Target: nicotinic acid mononucleotide adenyltransferase from Flavobacterium.

Target sequence: MAKPILLFVLFLLCSCQVQHINQKKDKKMHGKWIEEYTLDTIRYKSIGRYKEGEPVKKWKYYANGKIIKKETYKKEYCKVHFYHPNGALQAKGITQLIEKGKDIHWFYSGEWEYFDTNKNLIINRLYDHGELISEKEIKNTKQ

Starting binder sequence: MRRRRLSRSAIKRIQFLLLILGGLPDATLTFSDDDGEVELRVRNLNPDPEFVPSETFRIEVLEE

A model of the two together, with the target as the first chain:
Amino acid sequence: MAKPILLFVLFLLCSCQVQHINQKKDKKMHGKWIEEYTLDTIRYKSIGRYKEGEPVKKWKYYANGKIIKKETYKKEYCKVHFYHPNGALQAKGITQLIEKGKDIHWFYSGEWEYFDTNKNLIINRLYDHGELISEKEIKNTKQ
Amino acid sequence: MRRRRLSRSAIKRIQFLLLILGGLPDATLTFSDDDGEVELRVRNLNPDPEFVPSETFRIEVLEE
Repeated sequence: MAKPILLFVLFLLCSCQVQHINQKKDKKMHGKWIEEYTLDTIRYKSIGRYKEGEPVKKWKYYANGKIIKKETYKKEYCKVHFYHPNGALQAKGITQLIEKGKDIHWFYSGEWEYFDTNKNLIINRLYDHGELISEKEIKNTKQ
Repeated sequence: MRRRRLSRSAIKRIQFLLLILGGLPDATLTFSDDDGEVELRVRNLNPDPEFVPSETFRIEVLEE
């Protein structure tokens, strides 16, 4: 092992400010959060941010290191991308969350687009409060 | 500890767990974190199990 080089690299890494993760501010989740769960030998991981306990900005979800879902939080909805195991976009659309007392409901809303593993758009759907309103299969662009 | 309502971060964690379980049928679950325990009735409203993981759920906090 090239100890002088390794020690220099390790020293440089140690001199960098360690980023705080999984923190609370005033008893609410705040800043960057990374969580992992293992189910049936698959390691799932979420990475995202909170502000005053609210999820904000971009969130990413992984299964065994491969991206499966991305979220972008907006004020009143969430933009969602799902991914095929090969990394290609599988579906995209928005979700909304409604909370009334003890009832919490999240659902697909608006236009949803679905793609095959070769990145071709194959289905367009319209949802209203999670109810499928219409669906259109998309023919190959070579028509 | 009184857990009548879920914090938004608890809801987020529940959403992630339900994504992992992918297609969980309707069930009663106990969710526990550092703020305590709550019993939930979960309804899987997945409109599209063939194409994507389930992402449509309705949960109700059960009181006892």

Every structure, gain and loss described here is a computational estimate rather than a measurement.

## Mutant 1

What does K12R + L18M + F51N + V61R do to the starting binder, our first baseline? Binder Lys12 forms a salt bridge with target Glu71, while Leu18, Phe51 and Val61 touch target Trp106, Ile123 and Lys102, respectively.

Prediction: The mutant underperforms in silico. Arg12 pairs with target Glu35 instead, Met18 and Asn51 hold no lasting contacts, and Arg61 loses a backbone hydrogen bond. These losses probably outweigh anything the new salt bridge offers.

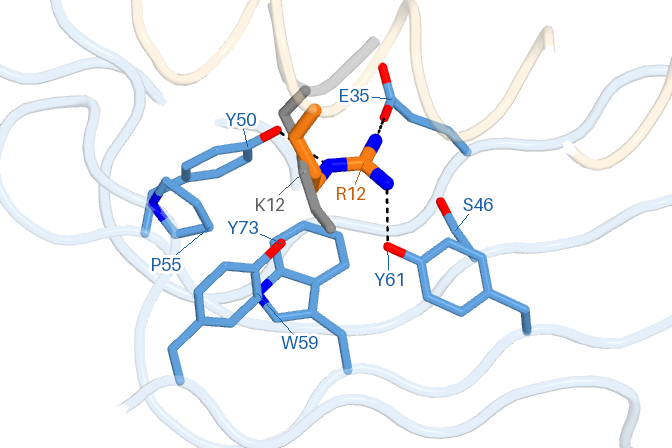
K12R near target Glu35, Tyr50 and Tyr61, with the old side chain gray, the new one orange and target residues blue. Throughout, dashed lines are the polar contacts of just the one model drawn; the discussion ignores those that don't recur across predictions.

## Mutant 2

Binder Arg13 pairs with target Glu35, and Ile11, Leu17 and Arg58 rest against target Ile104, Tyr37 and His105. How does I11S + R13E + L17M + R58K fare?

Prediction: A large predicted loss, with no reliable placement of the binder. Repulsion between Glu13 and target Glu35 is one plausible cause.

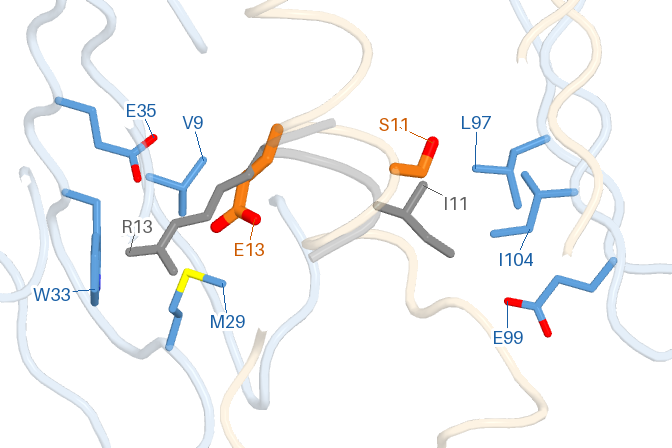
R13E and I11S with target Met29, Glu35 and Ile104.

## Mutant 3

What about S9A + R13Q + I20F + D34E? Binder Ser9 touches target Met29 and Tyr50, and Ile20 sits against target Tyr37, Leu39 and Tyr44. Binder Arg13 and Asp34 pair with target Glu35 and Lys24.

Prediction: This is computed to be strongly unfavorable. Ala9 and Glu34 keep their partners, but Gln13 reduces a salt bridge to a hydrogen bond, and Phe20 trades target Leu39 for Ile68. Lost charge or added bulk on the helix may be responsible.

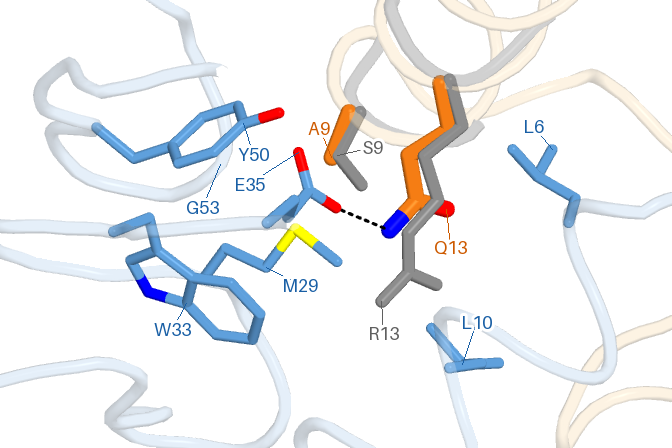
R13Q and S9A with target Met29, Glu35 and Tyr50.

## Mutant 4

Binder loop residue Glu55 pairs with target Lys69, Gln15 and Leu45 touch target Trp106 and His105, and Arg5 has no regular partner. What follows from R5L + Q15Y + L45S + E55M?

Prediction: The mutant badly underperforms in silico, and its position is uncertain. Methionine cannot form the salt bridge of Glu55, which may contribute.

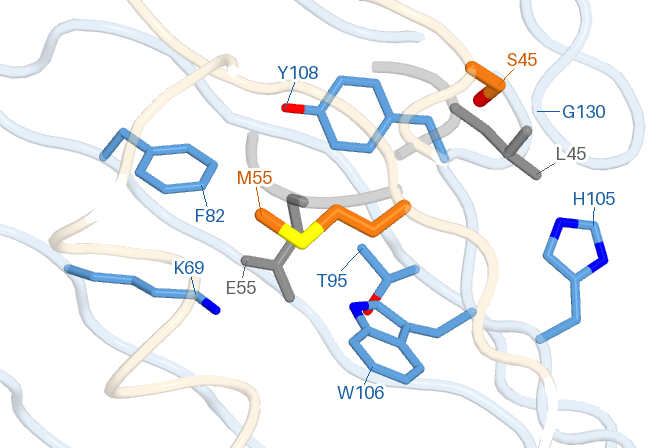
E55M and L45S overlaid on the baseline pose, with target Lys69, Phe82 and His105.

## Mutant 5

How does L17R + P25R + D26E + L45E compare? Binder Leu17 lies against target Tyr37 and Leu45 against target His105, while Pro25 and Asp26 make no lasting contact.

Prediction: A predicted gain, and all four mutations enter the baseline. Glu45 stays against target His105 and adds a hydrogen bond to it, whereas the other three new residues have no steady target partner. A carboxylate may suit the polar histidine ring, though no mutation can be credited alone.

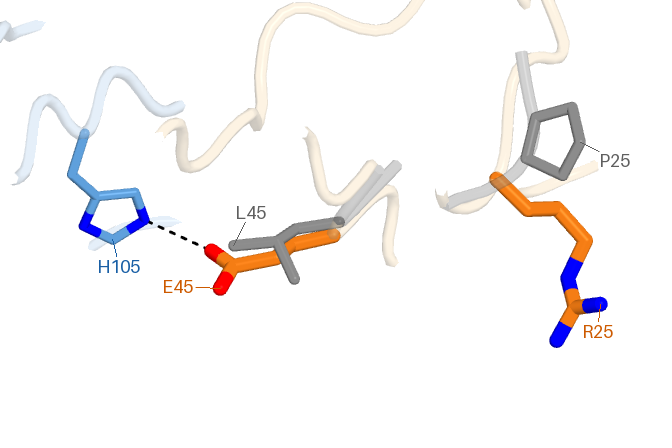
L45E and P25R with target His105.

## Mutant 6

Binder Phe57, Ile59 and Val61 form backbone hydrogen bonds with target Trp106, Ile104 and Lys102, and Thr56 touches target Phe107. What does T56D + F57M + I59Q + V61I do to this strand pairing?

Prediction: It is predicted to be severely deleterious, and no dependable complex emerges. Backbone pairing may need the aromatic and branched side chains that cover target Trp106.

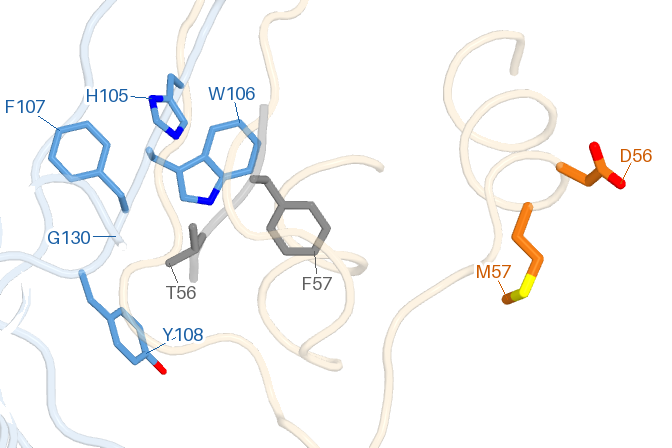
F57M and T56D overlaid on the baseline pose, with target Trp106 and Phe107.

## Mutant 7

What happens with R3M + K12M + F51L + V52I? Binder Lys12 bonds to target Glu71, Tyr61 and Tyr73, and Phe51 covers target Tyr114, Ile123 and Arg125. Binder Arg3 lies near target Lys102, and Val52 grazes target Gln90.

Prediction: The predicted loss is large, although Ile52 gains packing. Met12 still lies among the aromatic rings but makes none of the polar bonds, and Leu51 retains only target Ile123. Either loss could matter.

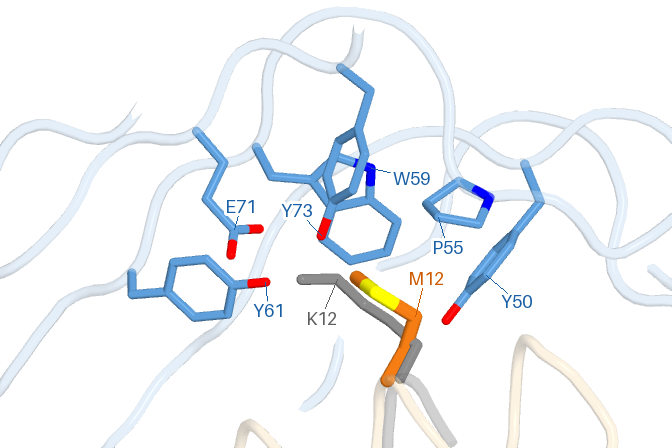
K12M with target Tyr61, Glu71 and Tyr73.

## Mutant 8

Binder Phe16 nestles among target Tyr44, Ser46 and Tyr61, Arg8 touches target Glu54 and Pro55, Phe51 covers target Tyr114, and Pro47 has no partner. How does R8K + F16Y + P47A + F51M perform?

Prediction: It is computed to be highly unfavorable, with no trustworthy contacts to explain why. Burying a hydroxyl at position 16 or removing the ring at 51 could be costly.

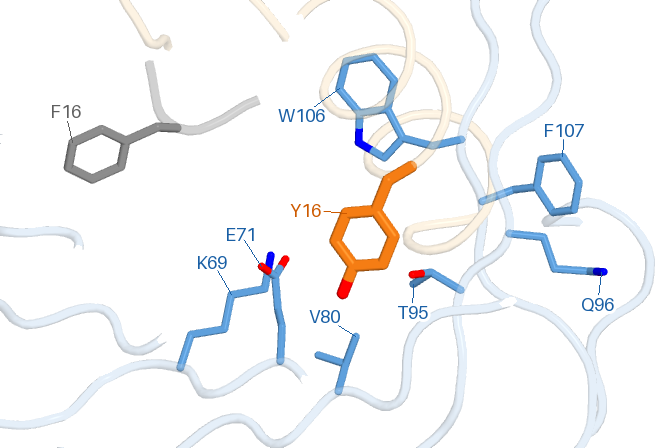
F16Y overlaid on the baseline pose, with target Lys69, Glu71 and Trp106.

## Mutant 9

What should we expect of R3W + F16M + E55G + E60K? Binder Phe16 meets target Tyr44 and Tyr61, and Glu55 pairs with target Lys69. Binder Arg3 and Glu60 sit near like charges, target Lys102 and Asp103.

Prediction: A large predicted loss leaves the binding mode unresolved. Any relief of repulsion is perhaps outweighed by losing an aromatic anchor and a salt bridge.

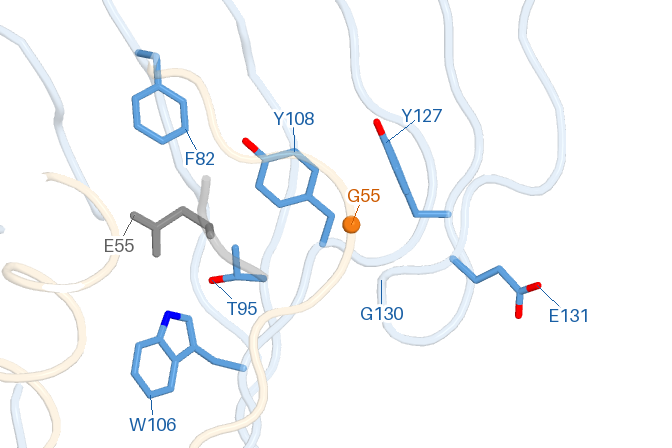
E55G overlaid on the baseline pose, with target Phe82, Thr95 and Tyr108.

## Mutant 10

Binder Arg8 leans on target Glu54, Ser9 bonds through its backbone to target Gly53, Ile59 touches target Ile104 and Trp106, and Arg3 neighbors target Lys102. Where does R3K + R8Q + S9E + I59L lead?

Prediction: It underperforms by a wide margin in silico and cannot be placed reliably. Making the start of the helix more negative near target Glu54 may be partly to blame.

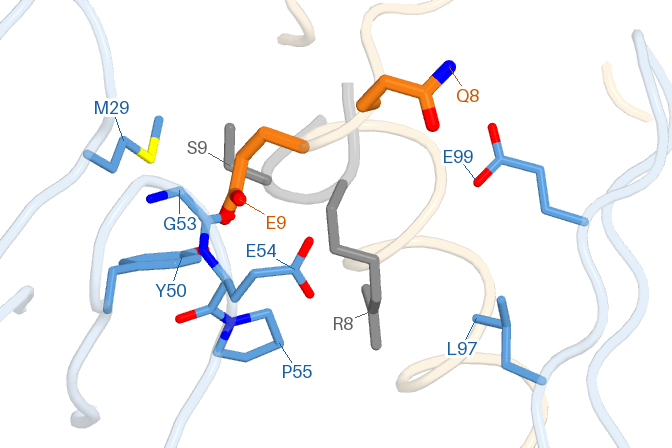
R8Q and S9E overlaid on the baseline pose, with target Tyr50, Gly53 and Glu54.

## Mutant 11

And L19D + E45Q + E55R + E60A? Binder Leu19 touches target Tyr61 and Lys69, Glu45 and Glu55 bond to target His105 and Lys69, and Glu60 lies near target Asp103.

Prediction: The set is predicted to be strongly deleterious, without a credible docking arrangement. Asp19 would probably bury a charge, and Arg55 would face a positive lysine.

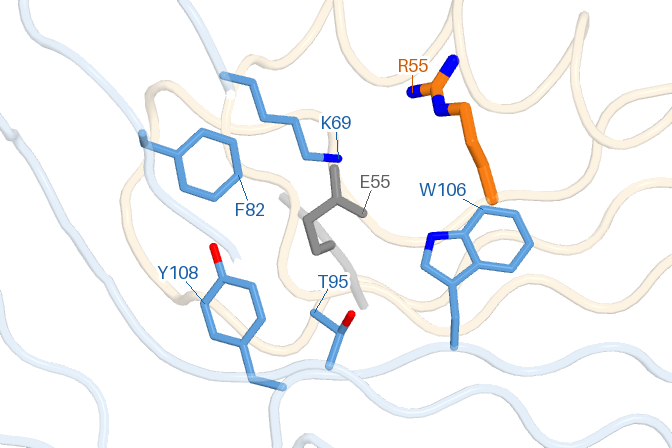
E55R overlaid on the baseline pose, with target Lys69, Phe82 and Tyr108.

## Mutant 12

Binder Lys12 pairs with target Glu71, Leu21 brushes target Leu39, and Thr56 and Phe57 lie against target Phe107 and Trp106. What comes of K12R + L21Q + T56D + F57Y?

Prediction: This mutant outperforms the baseline in silico and replaces it. Arg12 pairs with target Glu35 and hydrogen-bonds to target Tyr50 and Tyr61, a setting that may suit its broad guanidinium group. Asp56 takes over from Glu45 in bonding to target His105, Tyr57 preserves the strand contacts, and Gln21 remains peripheral.

K12R and T56D also appear in mutants 1 and 6, respectively, so a losing combination does not rule out each of its members.

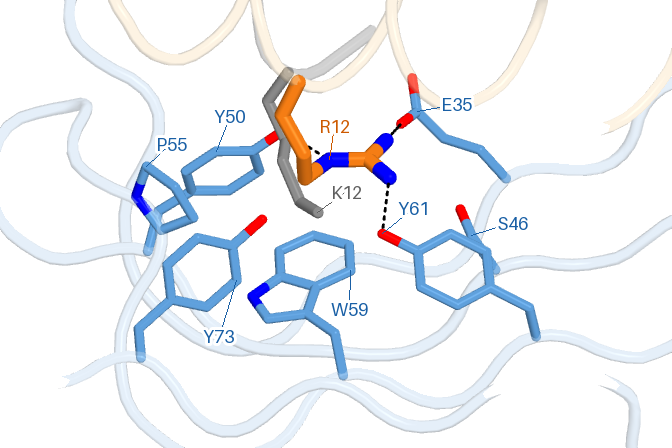
K12R with target Glu35, Tyr50, Trp59 and Tyr61.

## Mutant 13

How does I11F + F16Y + E55H + R58Y fare? Binder Ile11, Phe16 and Arg58 touch target Ile104, Tyr44 and His105, and Glu55 pairs with target Lys69.

Prediction: A large predicted loss. Phe11 gains packing and Tyr58 keeps its partner, but His55 gives up the salt bridge, and Tyr16 leaves target Tyr44 while bonding to the backbone of target Lys45. The changes at 16 and 55 are the likelier causes.

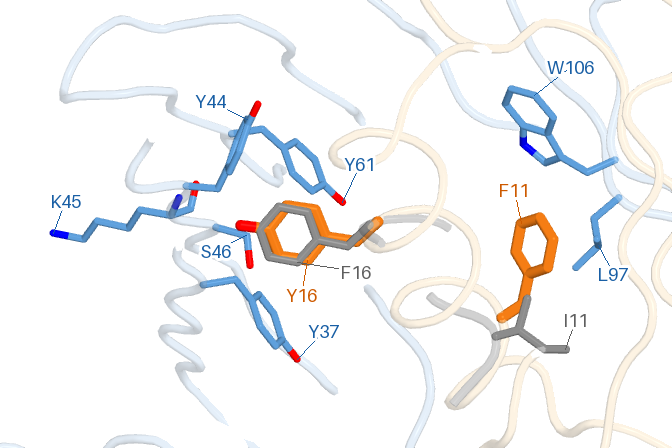
F16Y and I11F with target Tyr44, Lys45, Leu97 and Trp106.

## Mutant 14

Binder Ile20 meets target Tyr37, Leu39 and Tyr44, Pro53 rests on target Phe82, Arg58 bonds to target His105, and Glu60 skims target Lys102. What does I20F + P53V + R58N + E60I bring?

Prediction: It is computed to be very unfavorable, and its contacts cannot be assigned. Phe20 may be too bulky, or the loop may loosen without its proline.

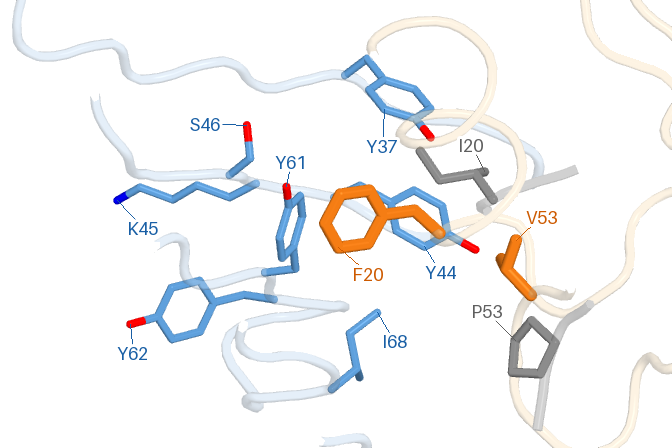
I20F and P53V with target Tyr37, Tyr44 and Ile68.

## Mutant 15

What about F51H + S54L + I59M + V61Y? Binder Phe51 covers target Tyr114, Ile123 and Arg125, its backbone bonding to target Gln90. Binder Ser54 grazes target Tyr108, while Ile59 and Val61 pair with target Ile104 and Lys102.

Prediction: The combination is predicted to be deleterious. Strand pairing survives, but His51 loses target Gln90 and Arg125, and binder Glu50 loses its salt bridge to that arginine. A smaller, more polar ring may seat this loop less well.

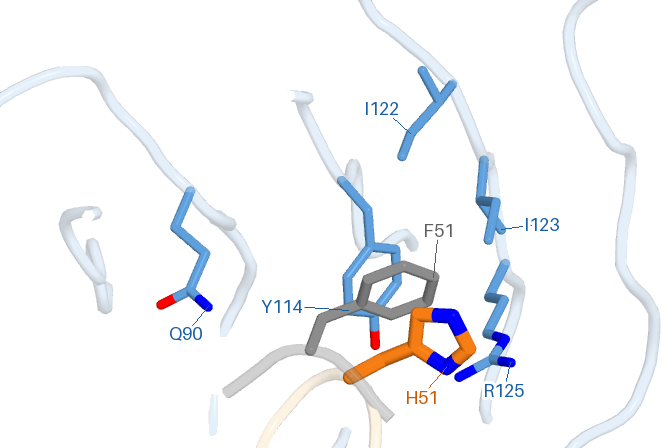
F51H with target Gln90, Tyr114, Ile123 and Arg125.

## Mutant 16

Binder Phe51 spans target Tyr114, Ile123 and Arg125, Tyr57 lies against target Trp106, and Leu6 and Ser54 make only glancing contacts. How does L6V + F51I + S54T + Y57H compare?

Prediction: It greatly underperforms in silico. Ile51 keeps only target Tyr114. His57 retains its backbone bond, but both it and binder Leu18 lose their packing against target Trp106. Reduced nonpolar coverage is a likely reason.

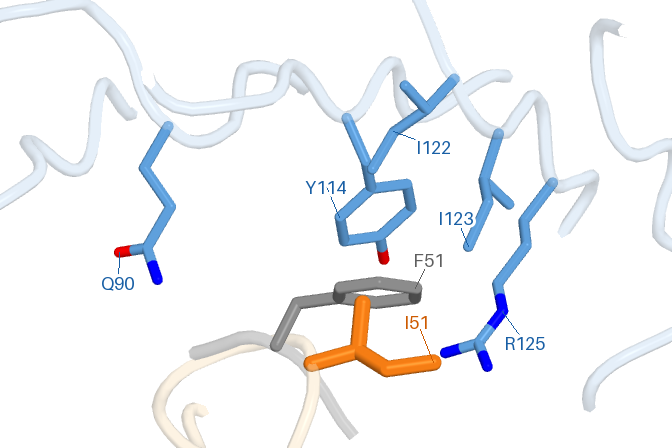
F51I with target Tyr114, Ile123 and Arg125.

## Mutant 17

What follows from D34P + F51Y + R58N + E60D? Binder Asp34 and Arg58 bond to target Lys24 and His105, Phe51 covers target Ile123, and Glu60 brushes target Lys102.

Prediction: The predicted loss is large, and the complex too uncertain to reveal a cause. Removing the salt bridge at 34 or shortening residue 58 might contribute.

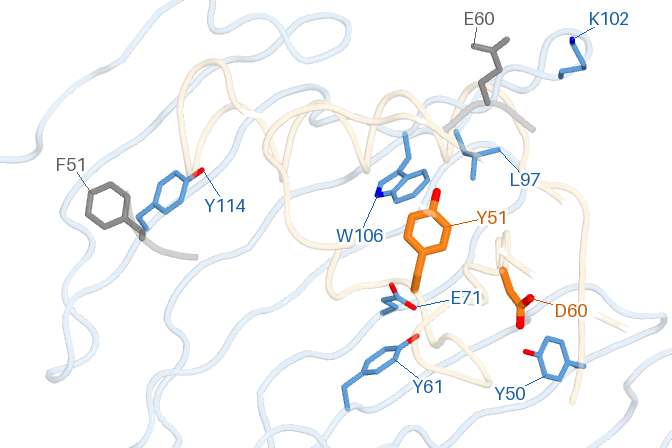
F51Y and E60D overlaid on the baseline pose, with target Lys102, Trp106 and Tyr114.

## Mutant 18

Binder Ile11 touches target Ile104, Ile20 and, faintly, Gln21 meet target Tyr37 and Leu39, and Glu55 pairs with target Lys69. What does I11F + I20S + Q21L + E55L do?

Prediction: It is computed to be strongly unfavorable. Phe11 reaches target Leu97 and Trp106, and Leu55 reaches target Trp112 but forfeits the salt bridge. Ser20 keeps its neighbors while offering less nonpolar surface. The extra packing apparently cannot compensate.

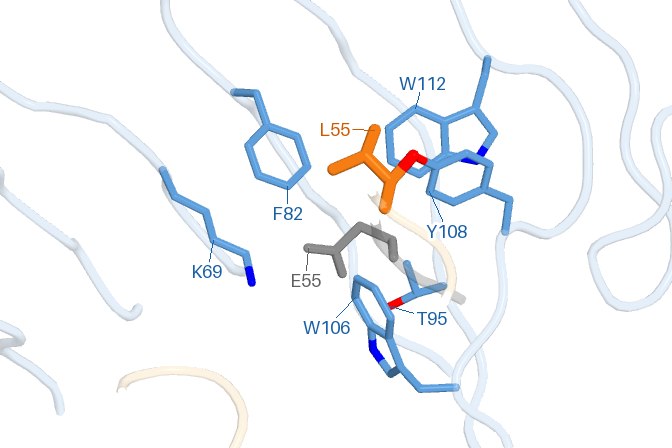
E55L with target Lys69, Phe82, Tyr108 and Trp112.

## What the target wants

The best design is mutant 12, which carries K12R + L17R + L21Q + P25R + D26E + L45E + T56D + F57Y and shows a large predicted gain over the start.

Final binder sequence: MRRRRLSRSAIRRIQFRLLIQGGLREATLTFSDDDGEVELRVRNENPDPEFVPSEDYRIEVLEE

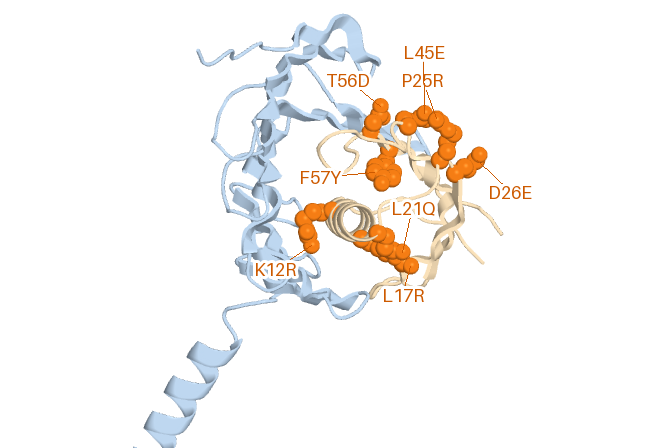
The final complex, with the target pale blue, the binder pale orange and side chains that differ from the start as orange spheres.

Because the mutations come in groups, preferences at single positions are inferences. On the binder helix, the predictions favor Arg12 and Arg13 beside target Glu35, Phe16 among the target tyrosines, and aliphatic Leu19 and Ile20 alongside.

In the binder loop, they favor Phe51 over target Tyr114, Ile123 and Arg125, Pro53 on target Phe82, and acidic Glu55 facing target Lys69. Along the strand, they favor backbone pairing through positions 57, 59 and 61, with Tyr57 or Phe57 and nonpolar Ile59 covering target Trp106. Polar Asp56 and Arg58 supply hydrogen bonds to target His105.

The predictions disfavor combinations that remove the charge at binder positions 12, 13 or 55, replace Phe16, Ile20 or Phe51, or uncover target Trp106, even when new contacts appear elsewhere.